# Fitting a nanobody to bacterial 50S ribosomal protein L33

How does a binder cover an exposed hydrophobic patch that is interspersed with positive charges? This site on bacterial 50S ribosomal protein L33, formed mostly by strands, places aromatic and aliphatic side chains beside lysines and arginines. A nanobody (VHH) has to shield the nonpolar surfaces from water while leaving polar groups solvated or paired.

Target sequence: MIEFYDVKSRSKVKVPEANIVKKKTTRKTKSGATQTRYQFVAEYNGMKLFKFINEETFNKATDIKEGK

Starting nanobody: ELQLVESGGGLVQAGGSLTVSCAASGFLGDVIFWGWSRQAPGKERELVAGIFFNGRIYYADTVKGRFTISRDNAKNTLYLQMNSLKPEDTAMYYCARLDYDSSTGEQKFYWGQGTQVTVSG

Here is the predicted structure of the unmutated complex.
């Protein structure tokens, strides 16, 4: 179970790892540098929930499928 | 710490329009979600609209087509344009934001004190 903040109910909720994917996204900052962000993404009550994580957590989460 | 300050609430006649604003200041992390909730007297707080970090926008079914959310990154301000207002839109409108701080690895949820919107028939 991984804890997410559900912005709809304004509370923390726990989601099974089977219902979670891990993602990384890349964007350019104001200075033009490349910035990579890592997330767990869950579907909960008809809404996608996002949890930003660091690279170490992303890499250690071998049991969580990587999404697009 | 992040501070959120709402403004722009007031009294408006049914069918009218109003824009509320939310200015963010202080230490800013990476925004995950920035949006608006509302709470009418005797009711539970309802998420109205929001913008996620990837640009995806959420609207509650009760406001779709009438409300428009936007943000101005240069001013670090979130807007909610409310058109075709109804008495049932009367509520305290709270700005809400979920941020990620990469230096601590923590996510924090912030909200302001609210701005009152009253729609008279």
């Amino acid at each position: 179970m991984i804890e997410f903040y559900d912005v709809k109910s304004r509370s923390k909720v726990k989601v099974p790892e089977a219902n979670i994917v891990k993602k990384k996204t890349t964007r350019k900052t104001k200075s033009g540098a490349t910035q990579t962000r890592y997330q767990f993404v869950a579907e909960y009550n008809g809404m996608k929930l996002f949890k930003f994580i660091n690279e170490e957590t992303f890499n250690k989460a071998t049991d969580i499928k990587e999404g697009k | 710490e992040l501070q959120l300050v709402e403004s722009g609430g007031g009294l408006v006649q049914a069918g009218g329009s109003l824009t509320v604003s939310c200015a963010a200041s202080g230490f800013l992390g990476d925004v995950i979600f920035w949006g608006w909730s509302r709470q009418a007297p005797g009711k539970e707080r309802e998420l109205v609209a929001g913008i996620f970090f990837n640009g995806r926008i959420y609207y509650a079914d009760t406001v779709k087509g009438r409300f428009t959310i936007s943000r101005d990154n240069a001013k670090n301000t979130l807007y909610l344009q409310m058109n075709s207002l109804k008495p049932e839109d009367t509520a305290m409108y709270y700005c809400a934001r979920l941020d990620y701080d990469s230096s601590t690895g923590e996510q924090k949820f912030y909200w302001g004190q609210g701005t009152q919107v009253t729609v008279s028939g």

All structures and binding outcomes here are computational predictions, and none has been measured. Each trial makes one substitution in the baseline, the best design so far. Residues are numbered sequentially along each chain, without an antibody numbering scheme.

## Trial 1: Phe109→Ile

Problem: What happens when Phe109→Ile replaces a ring in the binder's CDR3 with a smaller, branched side chain?

Solution: The modelled interface improves, and Ile109 enters the baseline. Both residues rest against target Tyr5, so this contact does not need a second ring. Isoleucine may fit the space better, though the unchanged partner leaves the reason open.

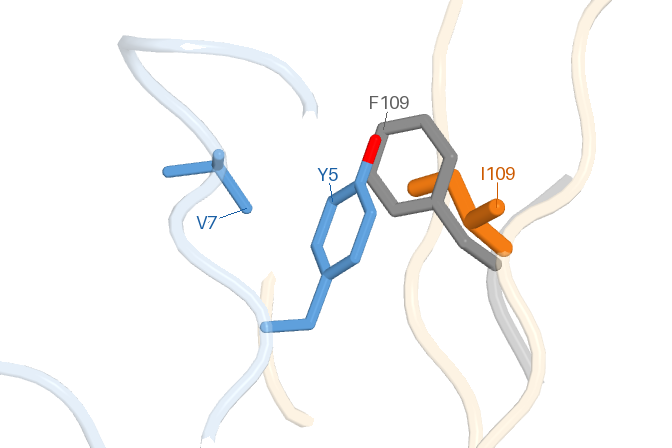
Phe109→Ile beside target Tyr5 and Val7, with the old side chain gray, the new one orange and target residues blue. These views use one predicted model apiece and draw its polar contacts as dashes; the text counts only contacts that most of the models share.

## Trial 2: Asn54→Val

Problem: How does the binder respond when Asn54→Val makes a CDR2 position nonpolar?

Solution: The modelled interface deteriorates, so Asn54 stays. Either residue only grazes target Phe50, and the contacts do not explain the loss. Asparagine may suit the loop's backbone shape better than valine.

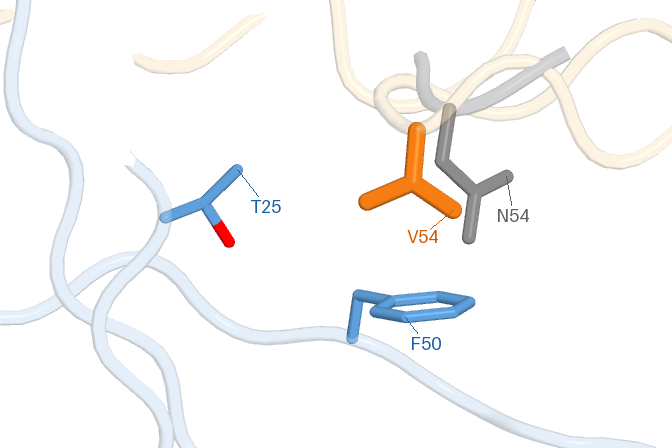
Asn54→Val with target Thr25 and Phe50.

## Trial 3: Leu98→Trp

Problem: What does the added bulk of Leu98→Trp do in CDR3?

Solution: The modelled interface deteriorates sharply, and Leu98 is kept. Leucine lies against target Tyr5, whereas the tryptophan variant has no reliably predicted binding position. The large indole probably exceeds the available room.

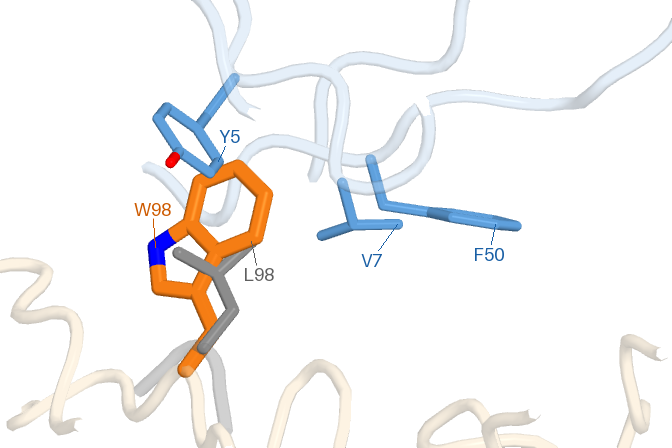
Leu98→Trp with target Tyr5, Val7 and Phe50.

## Trial 4: Gln107→Leu

Problem: What follows when Gln107→Leu trades a CDR3 amide for a hydrocarbon?

Solution: The modelled interface deteriorates greatly, so Gln107 remains. Glutamine leans on target Lys51 and hydrogen-bonds to the backbone of target Phe52. Leucine's side chain cannot form that bond, which may help explain why this variant cannot be placed with confidence.

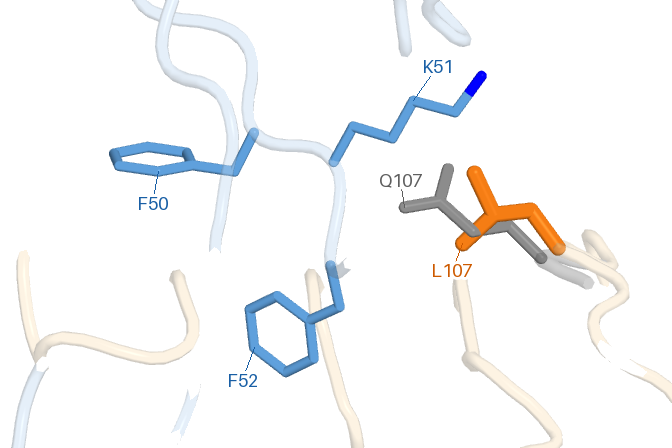
Gln107→Leu, superimposed on the earlier design's pose, with target Phe50, Lys51 and Phe52.

## Trial 5: Arg56→Lys

Problem: Does the kind of positive side chain in CDR2 matter, as tested by Arg56→Lys?

Solution: The modelled interface is essentially unchanged, and the baseline keeps Arg56. Arginine touches target Lys48, bringing like charges together, while lysine makes no lasting target contact. Lost packing may offset reduced repulsion, or both may be unimportant.

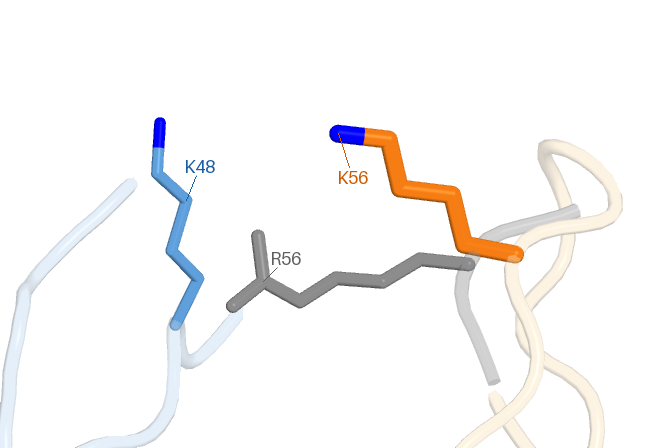
Arg56→Lys with target Lys48.

## Trial 6: Gln107→Val

Problem: How does CDR3 take the short, branched side chain of Gln107→Val?

Solution: A large deterioration of the modelled interface leaves Gln107 in place. Where glutamine meets target Lys51 and bonds to the backbone of target Phe52, valine gives no dependable arrangement. As with leucine, the missing amide is a plausible cause.

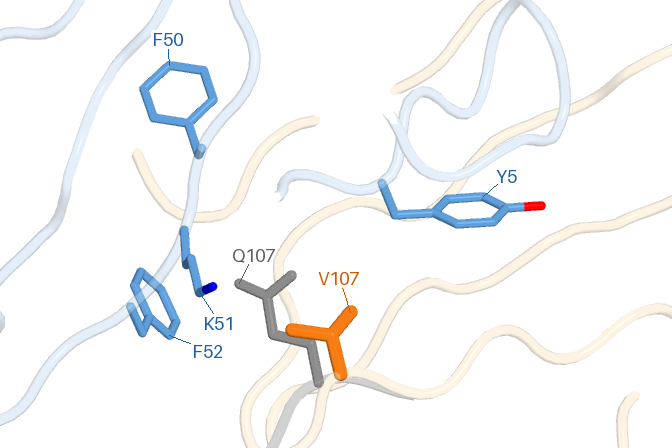
Gln107→Val with target Tyr5, Phe50, Lys51 and Phe52.

## Trial 7: Phe52→Trp

Problem: What comes of enlarging a ring in the binder's CDR2 through Phe52→Trp?

Solution: The modelled interface improves, and Trp52 joins Ile109 in the baseline. The binder's phenylalanine contacts target Met47 and Phe50, whereas tryptophan contacts target Val7, Leu49 and Phe50. Binder Ile32 also gains a contact with target Phe50. The broader indole appears to span this hydrophobic patch more fully.

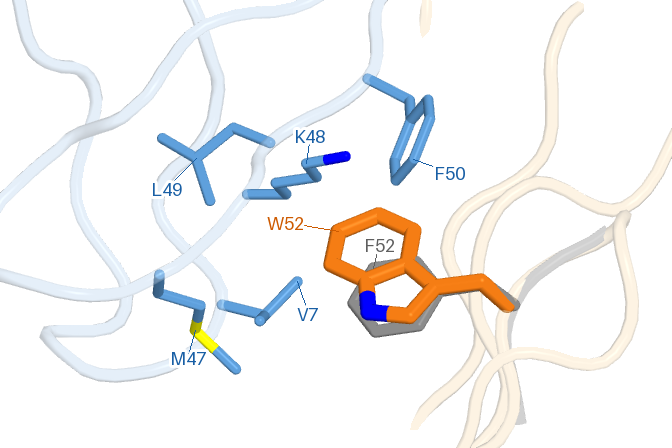
Binder Phe52→Trp with target Val7, Met47, Lys48, Leu49 and Phe50.

## Trial 8: Leu98→Ile

Problem: Leu98→Ile keeps the size of this CDR3 residue but moves its branch point, so what results?

Solution: The modelled interface deteriorates, and Leu98 is retained. Isoleucine still meets target Tyr5, but binder Ile32 loses its contact with target Phe50. Together with the tryptophan result at position 98, this suggests a space that is selective for shape as well as size.

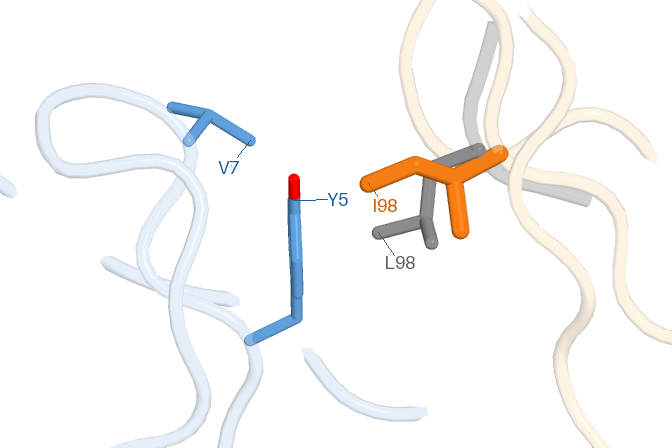
Leu98→Ile with target Tyr5 and Val7.

## Trial 9: Phe33→Leu

Problem: What is the effect of Phe33→Leu, an aromatic-to-aliphatic substitution in CDR1?

Solution: The modelled interface deteriorates severely, so Phe33 stays. Leucine preserves the contact with target Val7, but binder Leu47 and Trp52 both lose theirs. A backbone hydrogen bond between binder Arg45 and target Arg10 also disappears. The ring may organize the surrounding binder surface as well as touching the target.

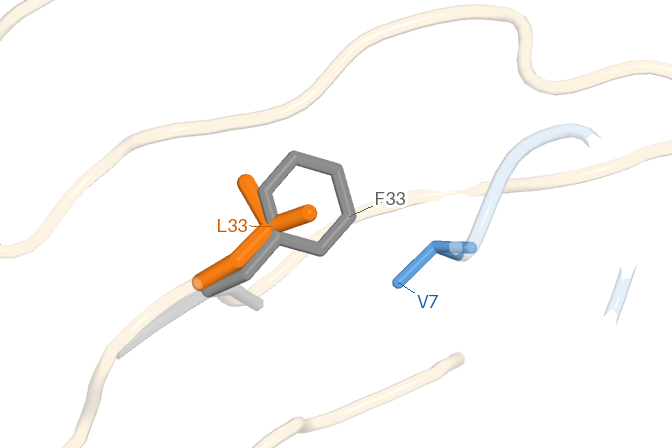
Phe33→Leu with target Val7.

## Trial 10: Phe53→Leu

Problem: How does the same exchange fare in CDR2, as Phe53→Leu?

Solution: Here too the modelled interface deteriorates sharply, and Phe53 is kept. Its ring lies against target Gln39, Phe50 and Phe52, while the leucine variant's position on the target is uncertain. A smaller, nonplanar side chain probably cannot cover the same surface.

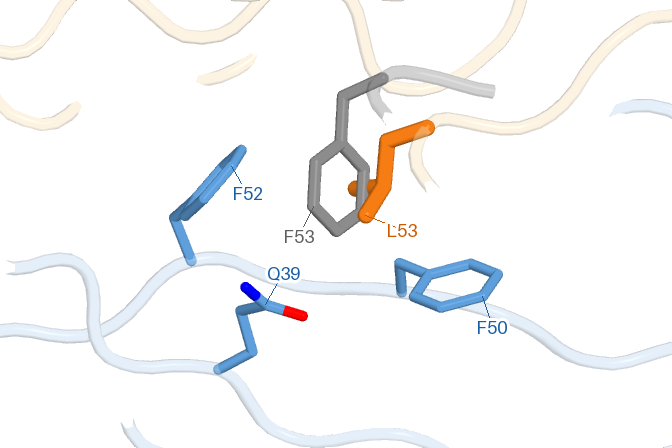
Phe53→Leu with target Gln39, Phe50 and Phe52.

## Trial 11: Phe53→Trp

Problem: What if Phe53→Trp puts a larger aromatic group at this CDR2 position?

Solution: The modelled interface deteriorates, leaving Phe53 in the baseline. Tryptophan retains the contacts with target Gln39, Phe50 and Phe52 and also reaches target Thr25. Aromatic character seems to preserve the arrangement, but the indole may fit less comfortably despite its longer reach.

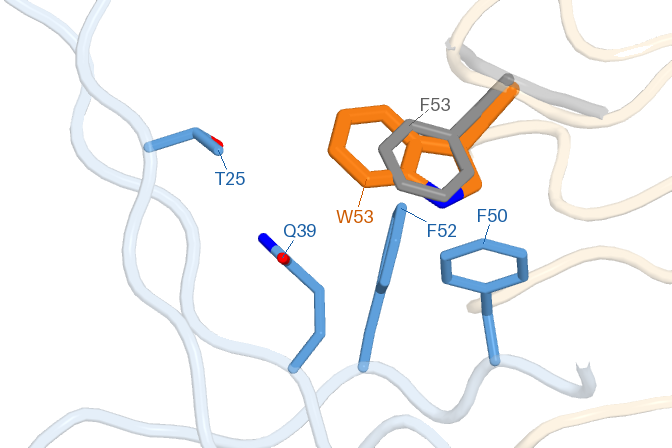
Phe53→Trp with target Thr25, Gln39, Phe50 and Phe52.

## Trial 12: Ile32→Met

Problem: What does Ile32→Met do by giving CDR1 a longer, unbranched side chain?

Solution: The modelled interface deteriorates, and Ile32 remains. Isoleucine touches target Phe50 and Phe52, and methionine adds target Lys51, so the contacts alone do not account for the result. Holding a flexible chain still may cost more than the added contact returns.

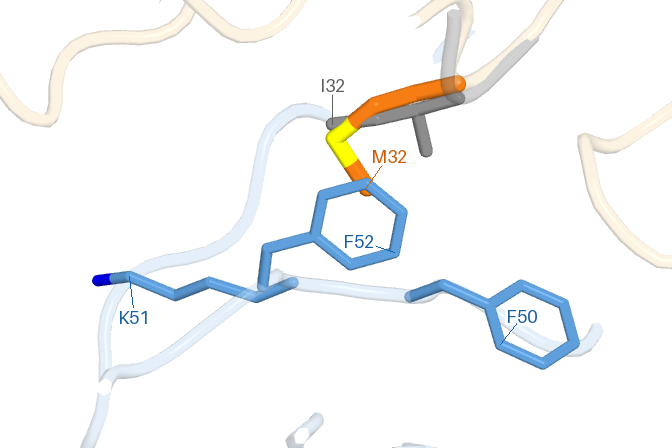
Ile32→Met with target Phe50, Lys51 and Phe52.

## Trial 13: Phe53→Asp

Problem: How is a negative charge received in CDR2 with Phe53→Asp?

Solution: The modelled interface deteriorates greatly, so Phe53 is retained. The ring's contacts with target Gln39, Phe50 and Phe52 give way to a complex that cannot be reliably modelled. Aspartate is costly to remove from water, and all the variants here point to a need for a phenyl-sized nonpolar face.

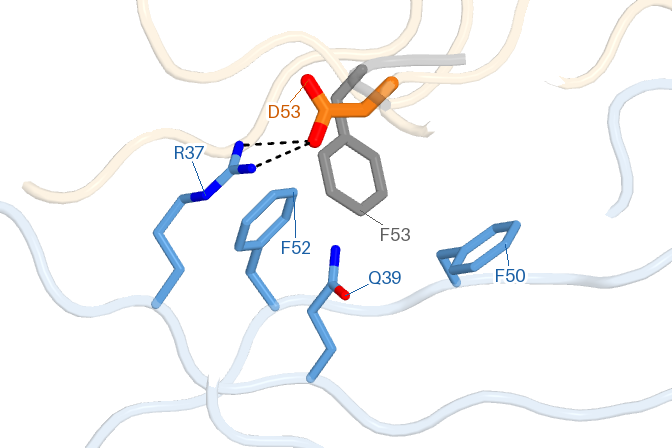
Phe53→Asp with target Arg37, Gln39, Phe50 and Phe52.

## Trial 14: Arg56→Glu

Problem: What follows from reversing a CDR2 charge with Arg56→Glu?

Solution: The modelled interface holds about level, and Arg56 stays. Glutamate turns the like-charge pairing with target Lys48 into a salt bridge, and binder Leu47 gains a contact with target Met47. Since arginine, lysine and glutamate fare alike, charge seems to matter little here, perhaps because water screens it.

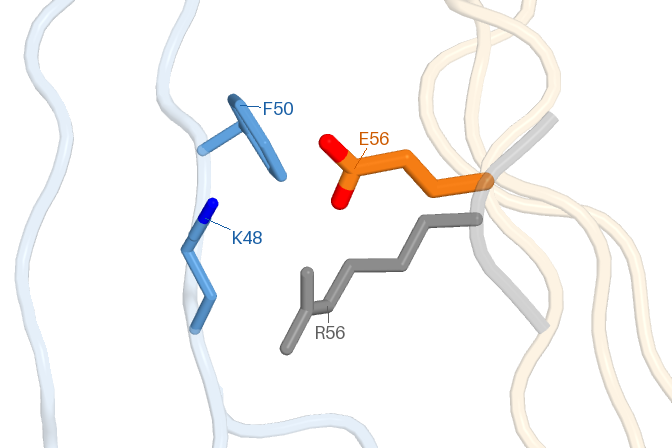
Arg56→Glu with target Lys48 and Phe50.

## Trial 15: Leu98→Asp

Problem: What happens when Leu98→Asp brings a similarly branched but acidic residue into CDR3?

Solution: The modelled interface deteriorates steeply, and the baseline keeps Leu98. Leucine sits against target Tyr5, but no trustworthy binding geometry emerges with aspartate. The likely difficulty is burying a carboxylate where a hydrocarbon belongs.

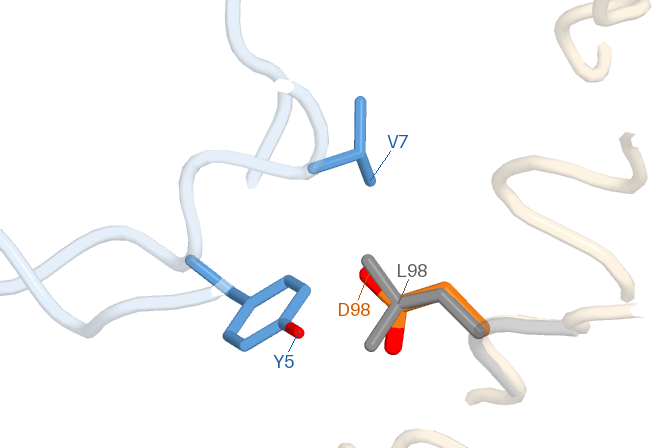
Leu98→Asp with target Tyr5 and Val7.

## Trial 16: Val31→Phe

Problem: How does adding a ring to CDR1 through Val31→Phe affect the design?

Solution: The modelled interface stays much the same, so Val31 is kept. Both side chains merely brush target Phe52. Extra hydrophobic surface presumably offers little at a position that hardly engages the target.

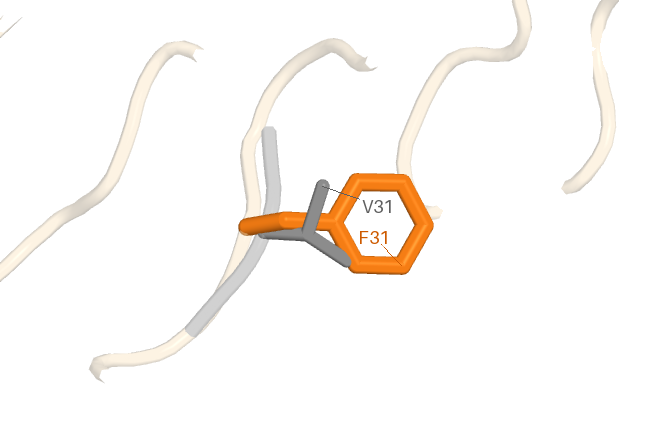
Val31→Phe, with no target residue near enough to be drawn.

## Trial 17: Gln107→Pro

Problem: What results when Gln107→Pro constrains the CDR3 backbone?

Solution: The modelled interface deteriorates, and Gln107 remains. In this baseline, glutamine only skims target Tyr5, Phe50, Lys51 and Phe52, and proline keeps no consistent contact at all. Like leucine and valine, proline lacks a polar side chain, and it may also reshape the loop.

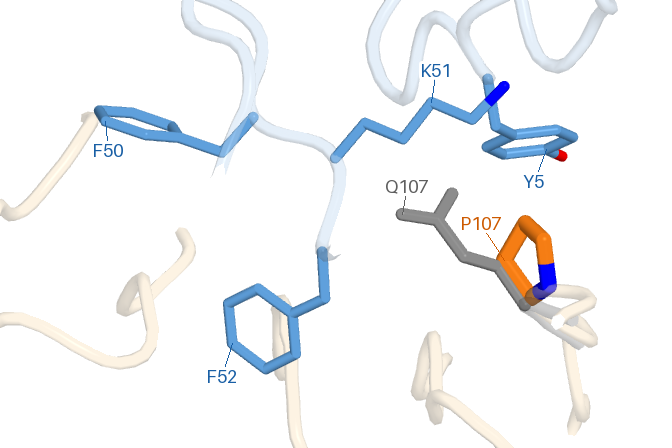
Gln107→Pro with target Tyr5, Phe50, Lys51 and Phe52.

## Trial 18: Leu98→Arg

Problem: How does CDR3 respond to the long, positive side chain of Leu98→Arg?

Solution: The modelled interface deteriorates severely, so Leu98 stays. Replacing the leucine that rests on target Tyr5 leaves the binder without a convincing placement. Both length and charge probably conflict with what appears to be a snug, nonpolar space.

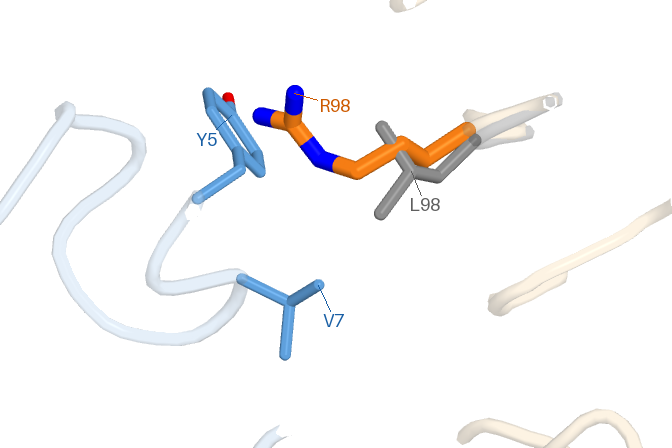
Leu98→Arg, superimposed on the earlier design's pose, with target Tyr5 and Val7.

## Trial 19: Gln107→Asn

Problem: What does Gln107→Asn do by shortening this CDR3 side chain while keeping its amide?

Solution: The modelled interface improves, and Asn107 enters the baseline. Glutamine's glancing contacts give way to packing against target Lys51 and Phe52 and a hydrogen bond to the latter's backbone, although binder Ile32 loses touch with target Phe50. Glutamine makes such a bond in earlier baselines, but the shorter amide seems better placed for it here.

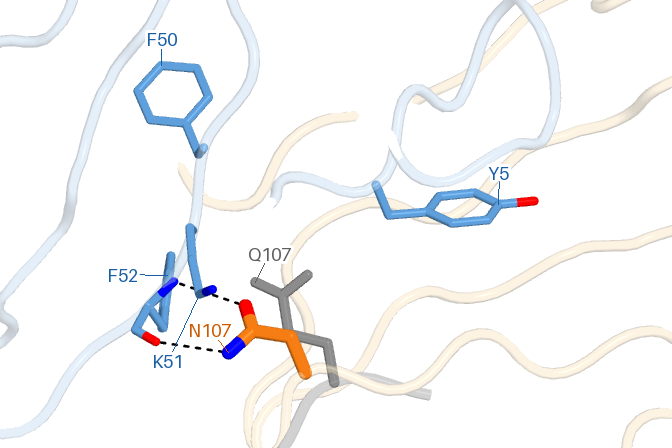
Gln107→Asn with target Tyr5, Phe50, Lys51 and Phe52.

## The resulting design

The best design combines Phe109→Ile, Phe52→Trp and Gln107→Asn. Its modelled interface improves greatly on that of the starting nanobody and is predicted with moderate confidence.

Final nanobody: ELQLVESGGGLVQAGGSLTVSCAASGFLGDVIFWGWSRQAPGKERELVAGIWFNGRIYYADTVKGRFTISRDNAKNTLYLQMNSLKPEDTAMYYCARLDYDSSTGENKIYWGQGTQVTVSG

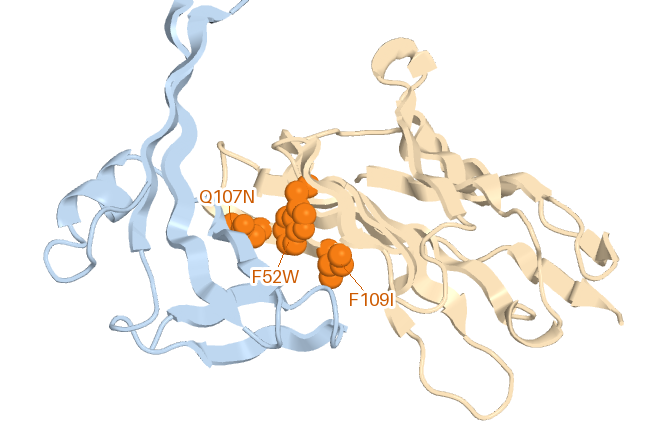
The whole final complex, with the target pale blue, the binder pale orange and the substituted side chains Trp52, Asn107 and Ile109 as orange spheres.

## What this target wants from a binder

The predictions favor aromatic residues sized to each position: binder Phe33 against target Val7, binder Trp52 across target Val7, Met47, Leu49 and Phe50, and binder Phe53 against target Gln39, Phe50 and Phe52. They also favor branched aliphatic residues, with binder Leu98 and Ile109 on target Tyr5 and binder Ile32 on target Phe52. At binder position 107 they prefer a short amide that can hydrogen-bond to the target backbone.

The substitutions tried at binder positions 31 and 56 make little predicted difference, even when a salt bridge forms. Elsewhere in the binder, the models argue against charge, extra bulk or altered branching at 98, removing the ring at 33 or 53, enlarging it at 53, methionine at 32, valine at 54, and nonpolar side chains at 107.